Q: The target is a SWIM-type domain-containing protein from Thermaceae: MRLELESLLALADERVLERGKTLFLRGAVLEAARSRNRLQARVQGSAPFPYRVEIDLNKGEWRCSCPYTWGPVCKHLVAVAFAALEAPEIFARKKLGRSTPVNLKPLLELSDDELLRFLWQLAEERPELMEEFAYNLMQRYE

The starting minibinder is: GESKEEKIVKLVRKHKRNYKKAEKAFEKIMKENPGLSEDEINKKFMETKEGREYDEKDDDFYEELIKLLK

Modelled complex:
């Protein structure tokens, strides 16, 4: 699994790798599921709806529903590969096809990674609330 | 220079303007193309100048935000 995922990542240029890593870090890999050596997820990039990503580790085949045609691997595939390498637990979800609502913890108790994911989800779903959050953060540290 | 928090606020405000432009393009596609699937809508969005510009800016925004939050 690791070697096959690293082989996929090796096909992406540096810019695609950076952007795919950023998608993973911002929590854009949704509805992740694994069935043996097949990985499935939805990836919420900039488009209105999440793209569908599938990686078949046995066949060394992959696909994404995005319109990317500039190379063999898009940033959405990179994001799923990073997720499988760095956070494989997200693929253990039993209920495919449903997003779990974000369980909001008190902000003072969030780790940096949790806060980053919260800010990204807020910015994508409620950009005006993200602006208010940044303002409040600024006042807190002044 | 600018504090980290000031940079975040400025970055978020700029990206909110980018989002609003992209939202108008999305709404126009929805109005003109009732009944399209999600994949078809996504494809049309990415075929617009506004959609392609937003895609680049959205990636840039999150890359910078991650750097500022670490």
């Amino acid at each position: 699994m690791r070697l096959e995922l690293e082989s996929l990542l090796a096909l992406a240029d540096e810019r695609v790798l950076e952007r795919g890593k950023t998608l993973f870090l911002r929590g854009a890999v949704l509805e992740a599921a694994r069935s043996r050596n097949r990985l499935q997820a939805r990836v919420q990039g900039s488009a209105p709806f999440p793209y569908r990503v599938e990686i078949d580790l046995n066949k060394g085949e992959w696909r994404c529903s995005c319109p990317y045609t500039w190379g063999p691997v898009c940033k959405h595939l990179v994001a799923v590969a990073f997720a499988a390498l760095e956070a494989p637990e997200i693929f253990a979800r039993k209920k495919l096809g449903r997003s779990t609502p974000v369980n909001l913890k008190p902000l003072l108790e969030l780790s940096d990674d949790e806060l980053l994911r919260f800010l990204w989800q807020l910015a994508e779903e409620r950009p005006e609330l993200m602006e208010e959050f940044a303002y409040n953060l600024m006042q807190r540290y002044e | 220079g600018e504090s980290k928090e000031e940079k975040i606020v400025k970055l978020v405000r700029k990206h909110k303007r980018n989002y609003k432009k992209a939202e108008k393009a999305f709404e126009k596609i929805m109005k003109e193309n009732p009944g399209l699937s999600e994949d078809e809508i996504n494809k049309k969005f990415m075929e617009t100048k506004e959609g392609r510009e937003y895609d680049e800016k959205d990636d840039d925004f999150y890359e910078e935000l991650i750097k500022l939050l670490k």

A: All structures and binding outcomes here are computed, not measured.

Q: With tryptophan in place of the binder's Tyr62, how well does it bind?

A: Better, by prediction. Tyrosine rests against target Arg26; tryptophan keeps that contact and also reaches target Leu104 and Lys105, probably because its larger ring spans both patches. This mutant becomes the parent, the design that receives further swaps.

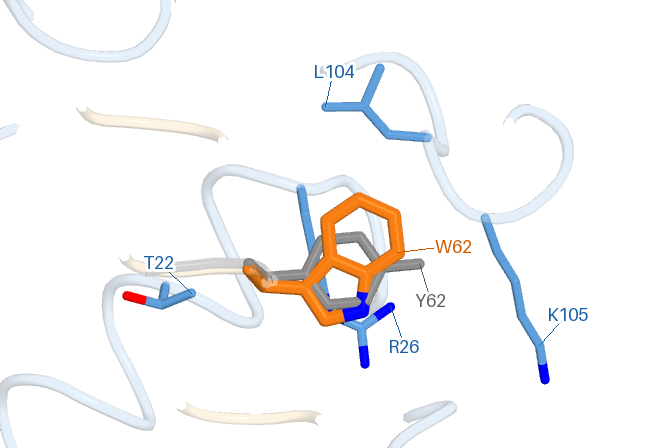
Tryptophan (orange) in place of Tyr62 (gray, overlaid on the new pose), with target Arg26, Leu104 and Lys105 in blue. Each close-up shows one of several predicted models, with close polar atoms joined by dashes; the discussion ignores those that don't recur across predictions.

Q: Do glutamate in place of Arg13 and asparagine in place of Phe45 raise, lower or preserve binding?

A: They lower predicted binding sharply. Position 13 loses its salt bridge to target Asp112, and position 45, formerly against target Ala47 and Pro48, keeps only the proline. Either loss could be responsible.

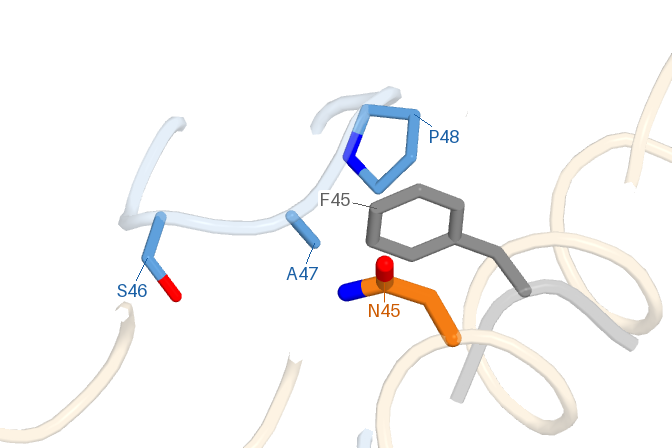
Asparagine in place of Phe45, near target Ala47 and Pro48.

Q: With arginine in place of Asp55, does the binder attach better?

A: No, it is predicted to attach far less well. Aspartate hydrogen-bonds to target Ser46 and pairs with target Lys75. Arginine merely touches the serine, and its positive charge probably suits the lysine poorly.

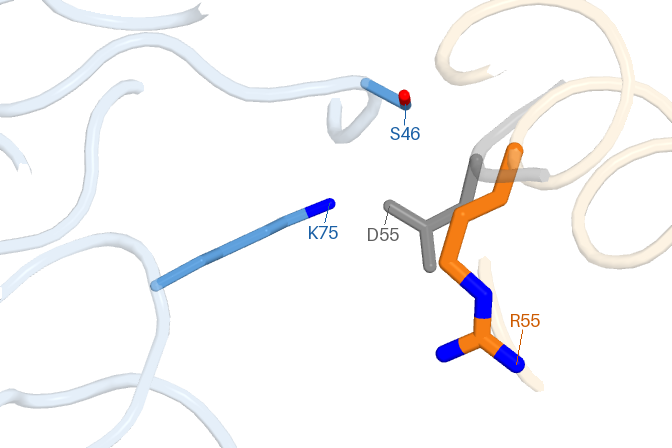
Arginine in place of Asp55, with target Ser46 and Lys75.

Q: Does glutamine in place of Lys16 weaken or strengthen the association?

A: It weakens the modelled association. Lysine touches target Leu108, hydrogen-bonds to the backbone of target Leu110 and pairs with target Asp112. Glutamine contacts only Leu108, bonding to its backbone, and the binder shifts, suggesting that lysine helps position it.

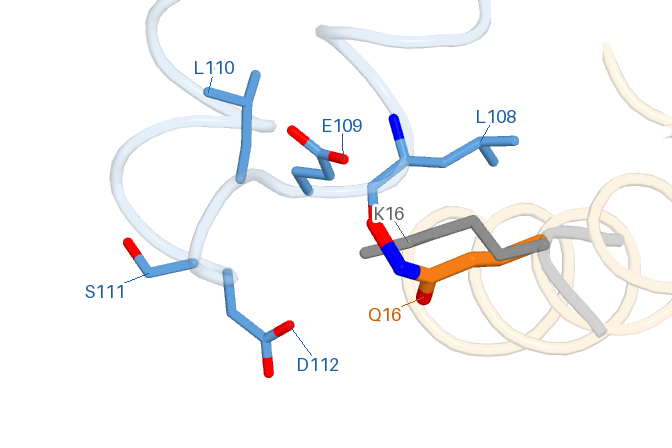
Glutamine in place of Lys16, near target Leu108, Leu110 and Asp112.

Q: Do tyrosines in place of Asn42 and Phe45 weaken the interaction?

A: Yes, greatly, in a prediction that yields no reliable arrangement. In the parent, Asn42 nestles among target Ala47, Phe49 and Tyr51 and hydrogen-bonds to Phe49's backbone, while Phe45 covers target Ala47 and Pro48. Extra bulk may not fit there.

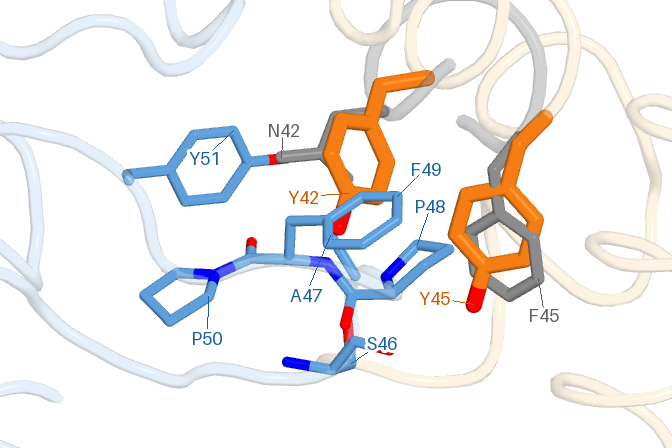
Tyrosines in place of Asn42 and Phe45, overlaid on the parent's pose beside target Ser46 through Tyr51.

Q: How well does it bind with tryptophan in place of Asp39 and methionine in place of Asn42?

A: Much less well, by prediction, and its placement is uncertain. The swaps remove the groups that pair with target Arg52 and bond to the backbone of target Phe49; their effects cannot be separated.

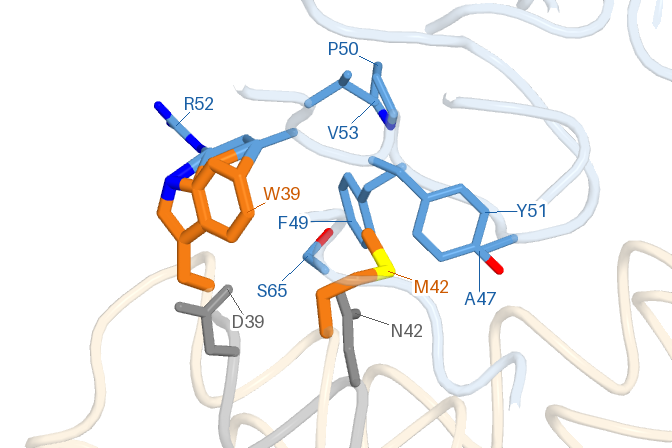
Tryptophan in place of Asp39 and methionine in place of Asn42, near target Phe49, Tyr51 and Arg52.

Q: What do leucine in place of Asp55 and glutamine in place of Trp62 do to binding?

A: They lower computed binding steeply, leaving no trustworthy pose. Leucine cannot reproduce aspartate's polar links to target Ser46 and Lys75, and glutamine lacks the ring that spans target Arg26, Leu104 and Lys105. Both may contribute.

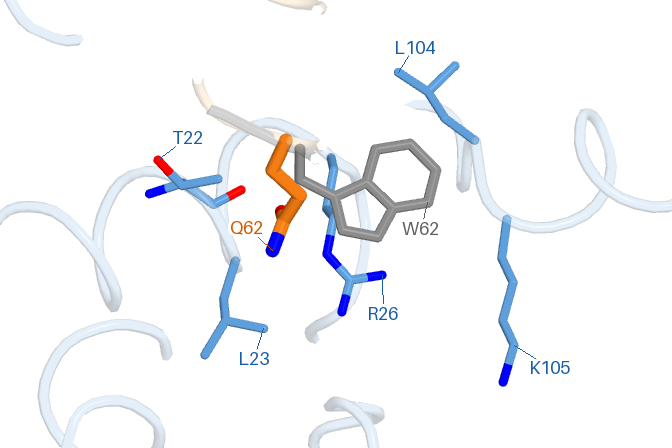
Glutamine in place of Trp62, overlaid on the parent's pose near target Arg26, Leu104 and Lys105.

Q: Does it attach better with phenylalanine in place of Lys16 and leucine in place of Asp58?

A: No, modelled attachment is far poorer, and the binder moves. Phenylalanine only grazes target Leu108, without lysine's links to target Leu110 and Asp112. Leucine still meets target Arg26 and Ser46 but loses the salt bridge to the arginine.

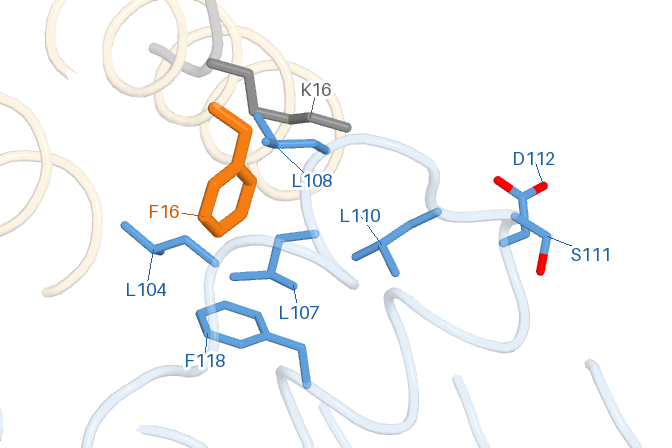
Phenylalanine in place of Lys16, near target Leu108, Leu110 and Asp112.

Q: Does aspartate in place of Trp62 strengthen or weaken the association?

A: It greatly weakens the predicted association. Aspartate pairs with target Arg26 and touches target Thr22, but gives up target Leu104 and Lys105. A salt bridge apparently cannot replace the ring's broad packing.

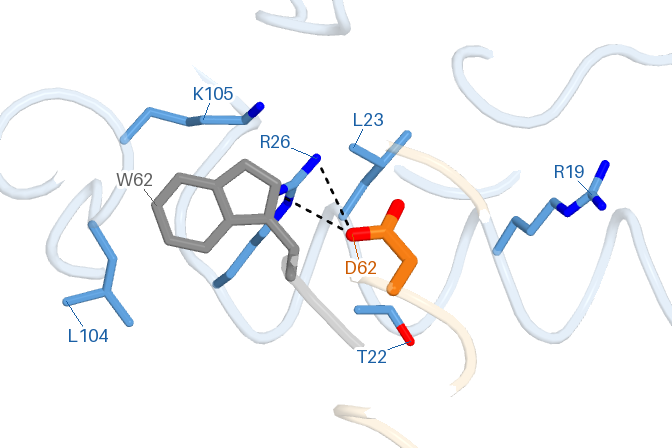
Aspartate in place of Trp62, with target Thr22, Arg26, Leu104 and Lys105.

Q: Do valine in place of Ile8 and threonine in place of Asp58 weaken the interaction?

A: Yes, severely, in the model. Valine meets target Phe133, where isoleucine has no lasting contact, but threonine loses the salt bridge to target Arg26 and only skims it and target Ser46. The binder also shifts, and neither swap can be singled out.

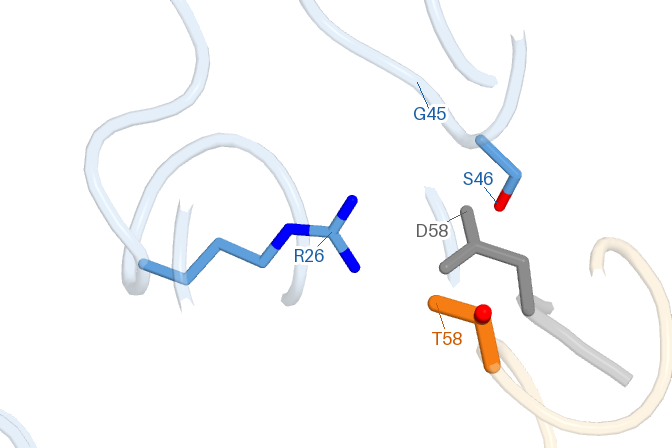
Threonine in place of Asp58, near target Arg26 and Ser46.

Q: Does the mutant with tyrosine in place of Asp55 hold on more tightly?

A: Seemingly not; its predicted grip loosens drastically, with no dependable placement. Like arginine and leucine, tyrosine removes the carboxylate linking target Ser46 and Lys75, so this spot appears to need a small acidic group.

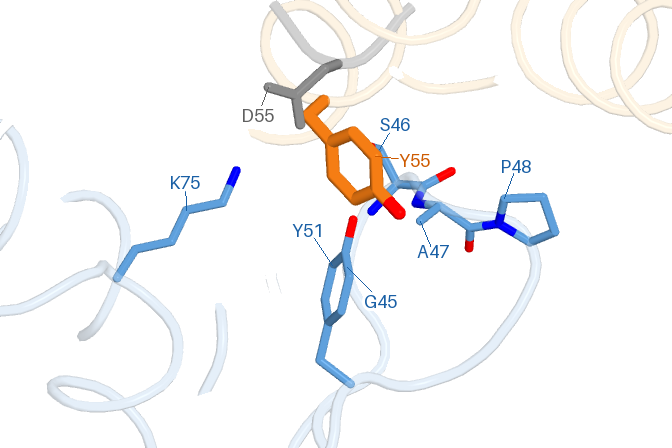
Tyrosine in place of Asp55, overlaid on the parent's pose near target Ser46 and Lys75.

Q: How well does it bind with leucine in place of Phe45?

A: Far less well, the prediction says. Leucine keeps target Pro48 but loses target Ala47, as asparagine does, and binder Met46 leaves target Pro67. Hydrophobicity alone seems insufficient without the ring's shape.

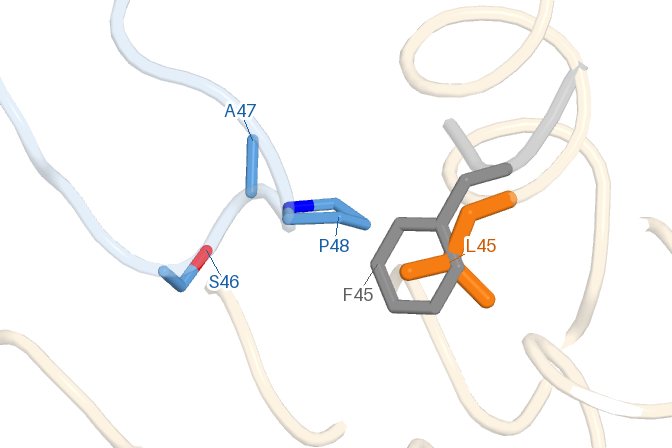
Leucine in place of Phe45, beside target Ala47 and Pro48.

Q: Does phenylalanine in place of Glu38 raise, lower or preserve binding?

A: It lowers expected binding sharply, and no convincing complex emerges. Glutamate lies against target Phe49 and pairs with target Arg42. A ring might pack there, but cannot supply the charge.

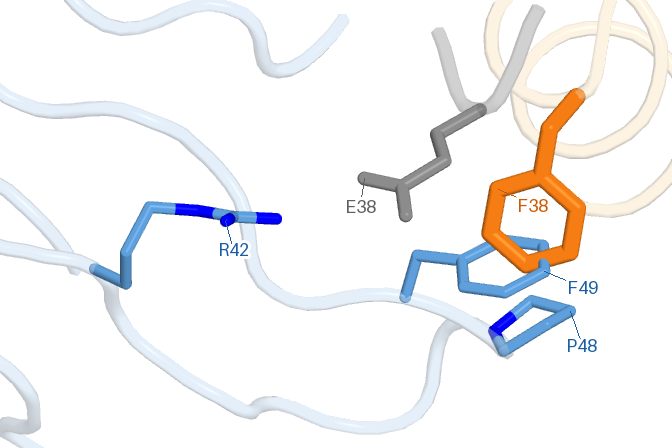
Phenylalanine in place of Glu38, overlaid on the parent's pose near target Arg42 and Phe49.

Q: Does arginine in place of His15 improve attachment?

A: No, predicted attachment is much worse. Histidine sits against target Leu108, which arginine hardly reaches. Binder Phe61 also loses that leucine, and binder Lys16 its salt bridge, suggesting a disturbance across the patch.

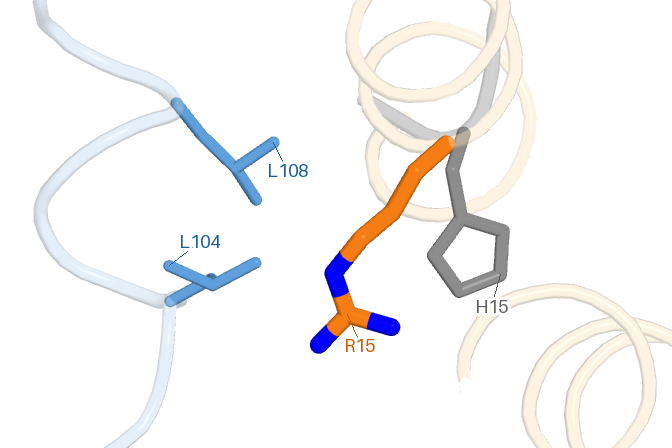
Arginine in place of His15, with target Leu104 and Leu108.

Q: Does tyrosine in place of Phe26 weaken or strengthen the association?

A: Neither, by prediction, so the parent stays. Position 26 keeps target Pro48 and loses target Phe49. Binder Trp62 gains target Leu108 while binder Lys16 loses its pairing with target Asp112, changes that may offset each other.

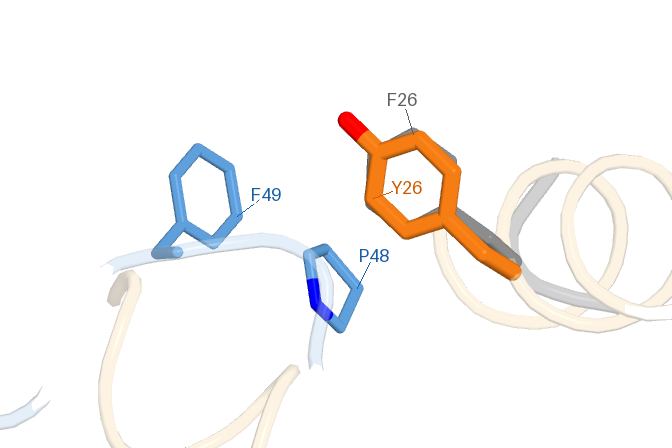
Tyrosine in place of Phe26, beside target Pro48 and Phe49.

Q: Do glutamine in place of Phe26 and valine in place of Glu63 weaken the interaction?

A: No, the computed interaction tightens, and this mutant becomes the parent. Glu63 sits near the like-charged target Glu18; valine packs against it and retains target Thr22. Glutamine keeps only target Pro48, while binder Met30 picks up target Phe49. Relief of repulsion is plausible, but neither swap is tested alone.

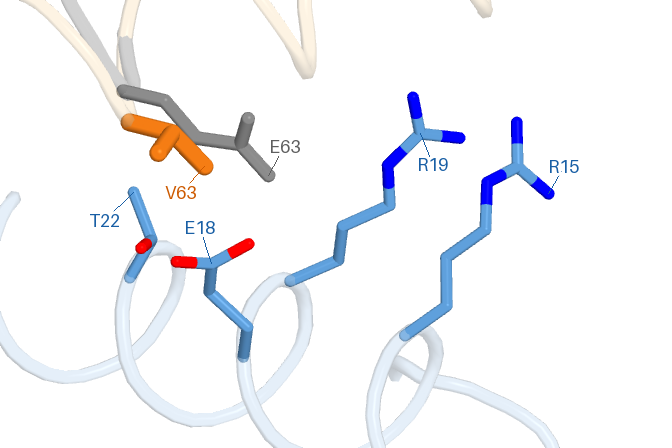
Valine in place of Glu63, near target Glu18 and Thr22.

Q: Does it hold on more tightly with asparagine in place of His15?

A: Seemingly not; its modelled grip loosens. Position 15 loses target Leu108, the binder shifts, and its Lys16 and Tyr19 stop packing against that leucine too. As with arginine, histidine's fit seems hard to replace.

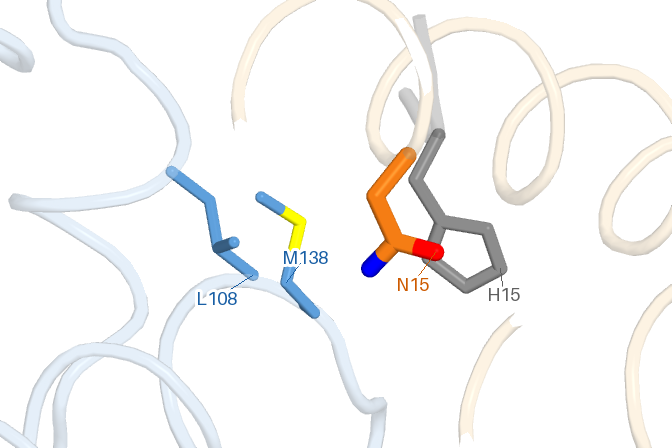
Asparagine in place of His15, with target Leu108 and Met138.

Q: How well does it bind with leucine in place of Tyr19 and glutamine in place of Glu47?

A: About as well, by prediction, so neither is kept. Tyrosine touches target Leu108 and hydrogen-bonds to target Glu109; leucine just brushes Leu108, which binder His15 also loses. Position 47 has no stable target contact either way. The contacts don't explain this tolerance.

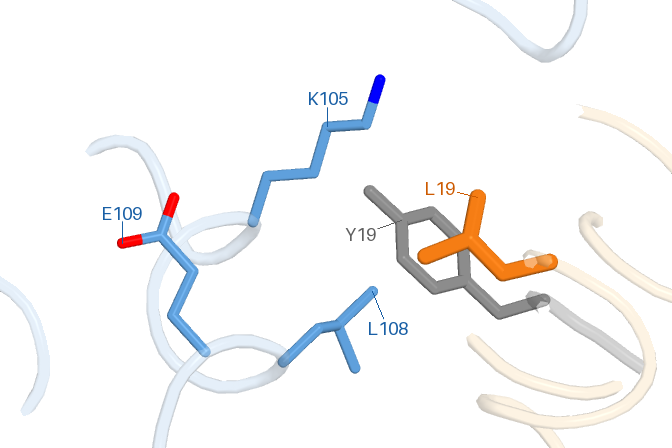
Leucine in place of Tyr19, near target Leu108 and Glu109.

Q: Which design is best overall?

A: The one with tryptophan in place of Tyr62, glutamine in place of Phe26 and valine in place of Glu63. Its predicted binding is far better than the starting design's, with a confidently modelled interface: GESKEEKIVKLVRKHKRNYKKAEKAQEKIMKENPGLSEDEINKKFMETKEGREYDEKDDDFWVELIKLLK

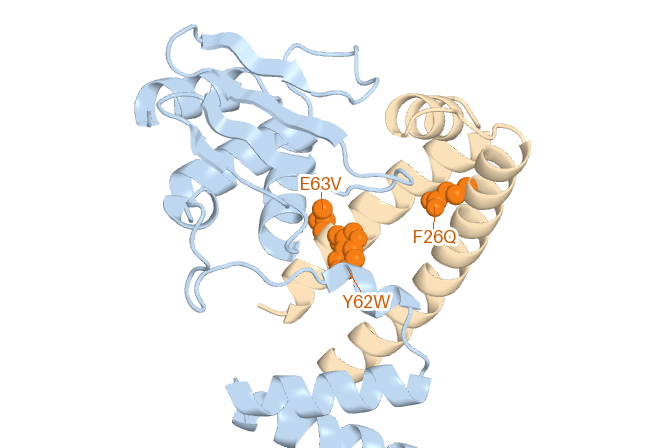
The final complex, target pale blue and binder pale orange, with the swapped side chains as orange spheres.

Q: What does this target want from a binder?

A: The predictions favor a broad aromatic at binder position 62, spanning target Arg26, Leu104 and Lys105, and aspartate at 55 for target Ser46 and Lys75. Around the target's Ala47 to Phe49 loop, they favor binder Phe45 and Glu38, the latter pairing with target Arg42. Near target Leu108, they favor binder His15 and Lys16.

Paired swaps suggest, less firmly, keeping binder Asp39, Asn42 and Asp58 and placing an uncharged side chain at 63, beside target Glu18. Positions 19 and 26 appear more forgiving. The predictions argue against shrinking the rings at 45 and 62, or trading well-matched charges and hydrogen bonds for hydrophobic bulk.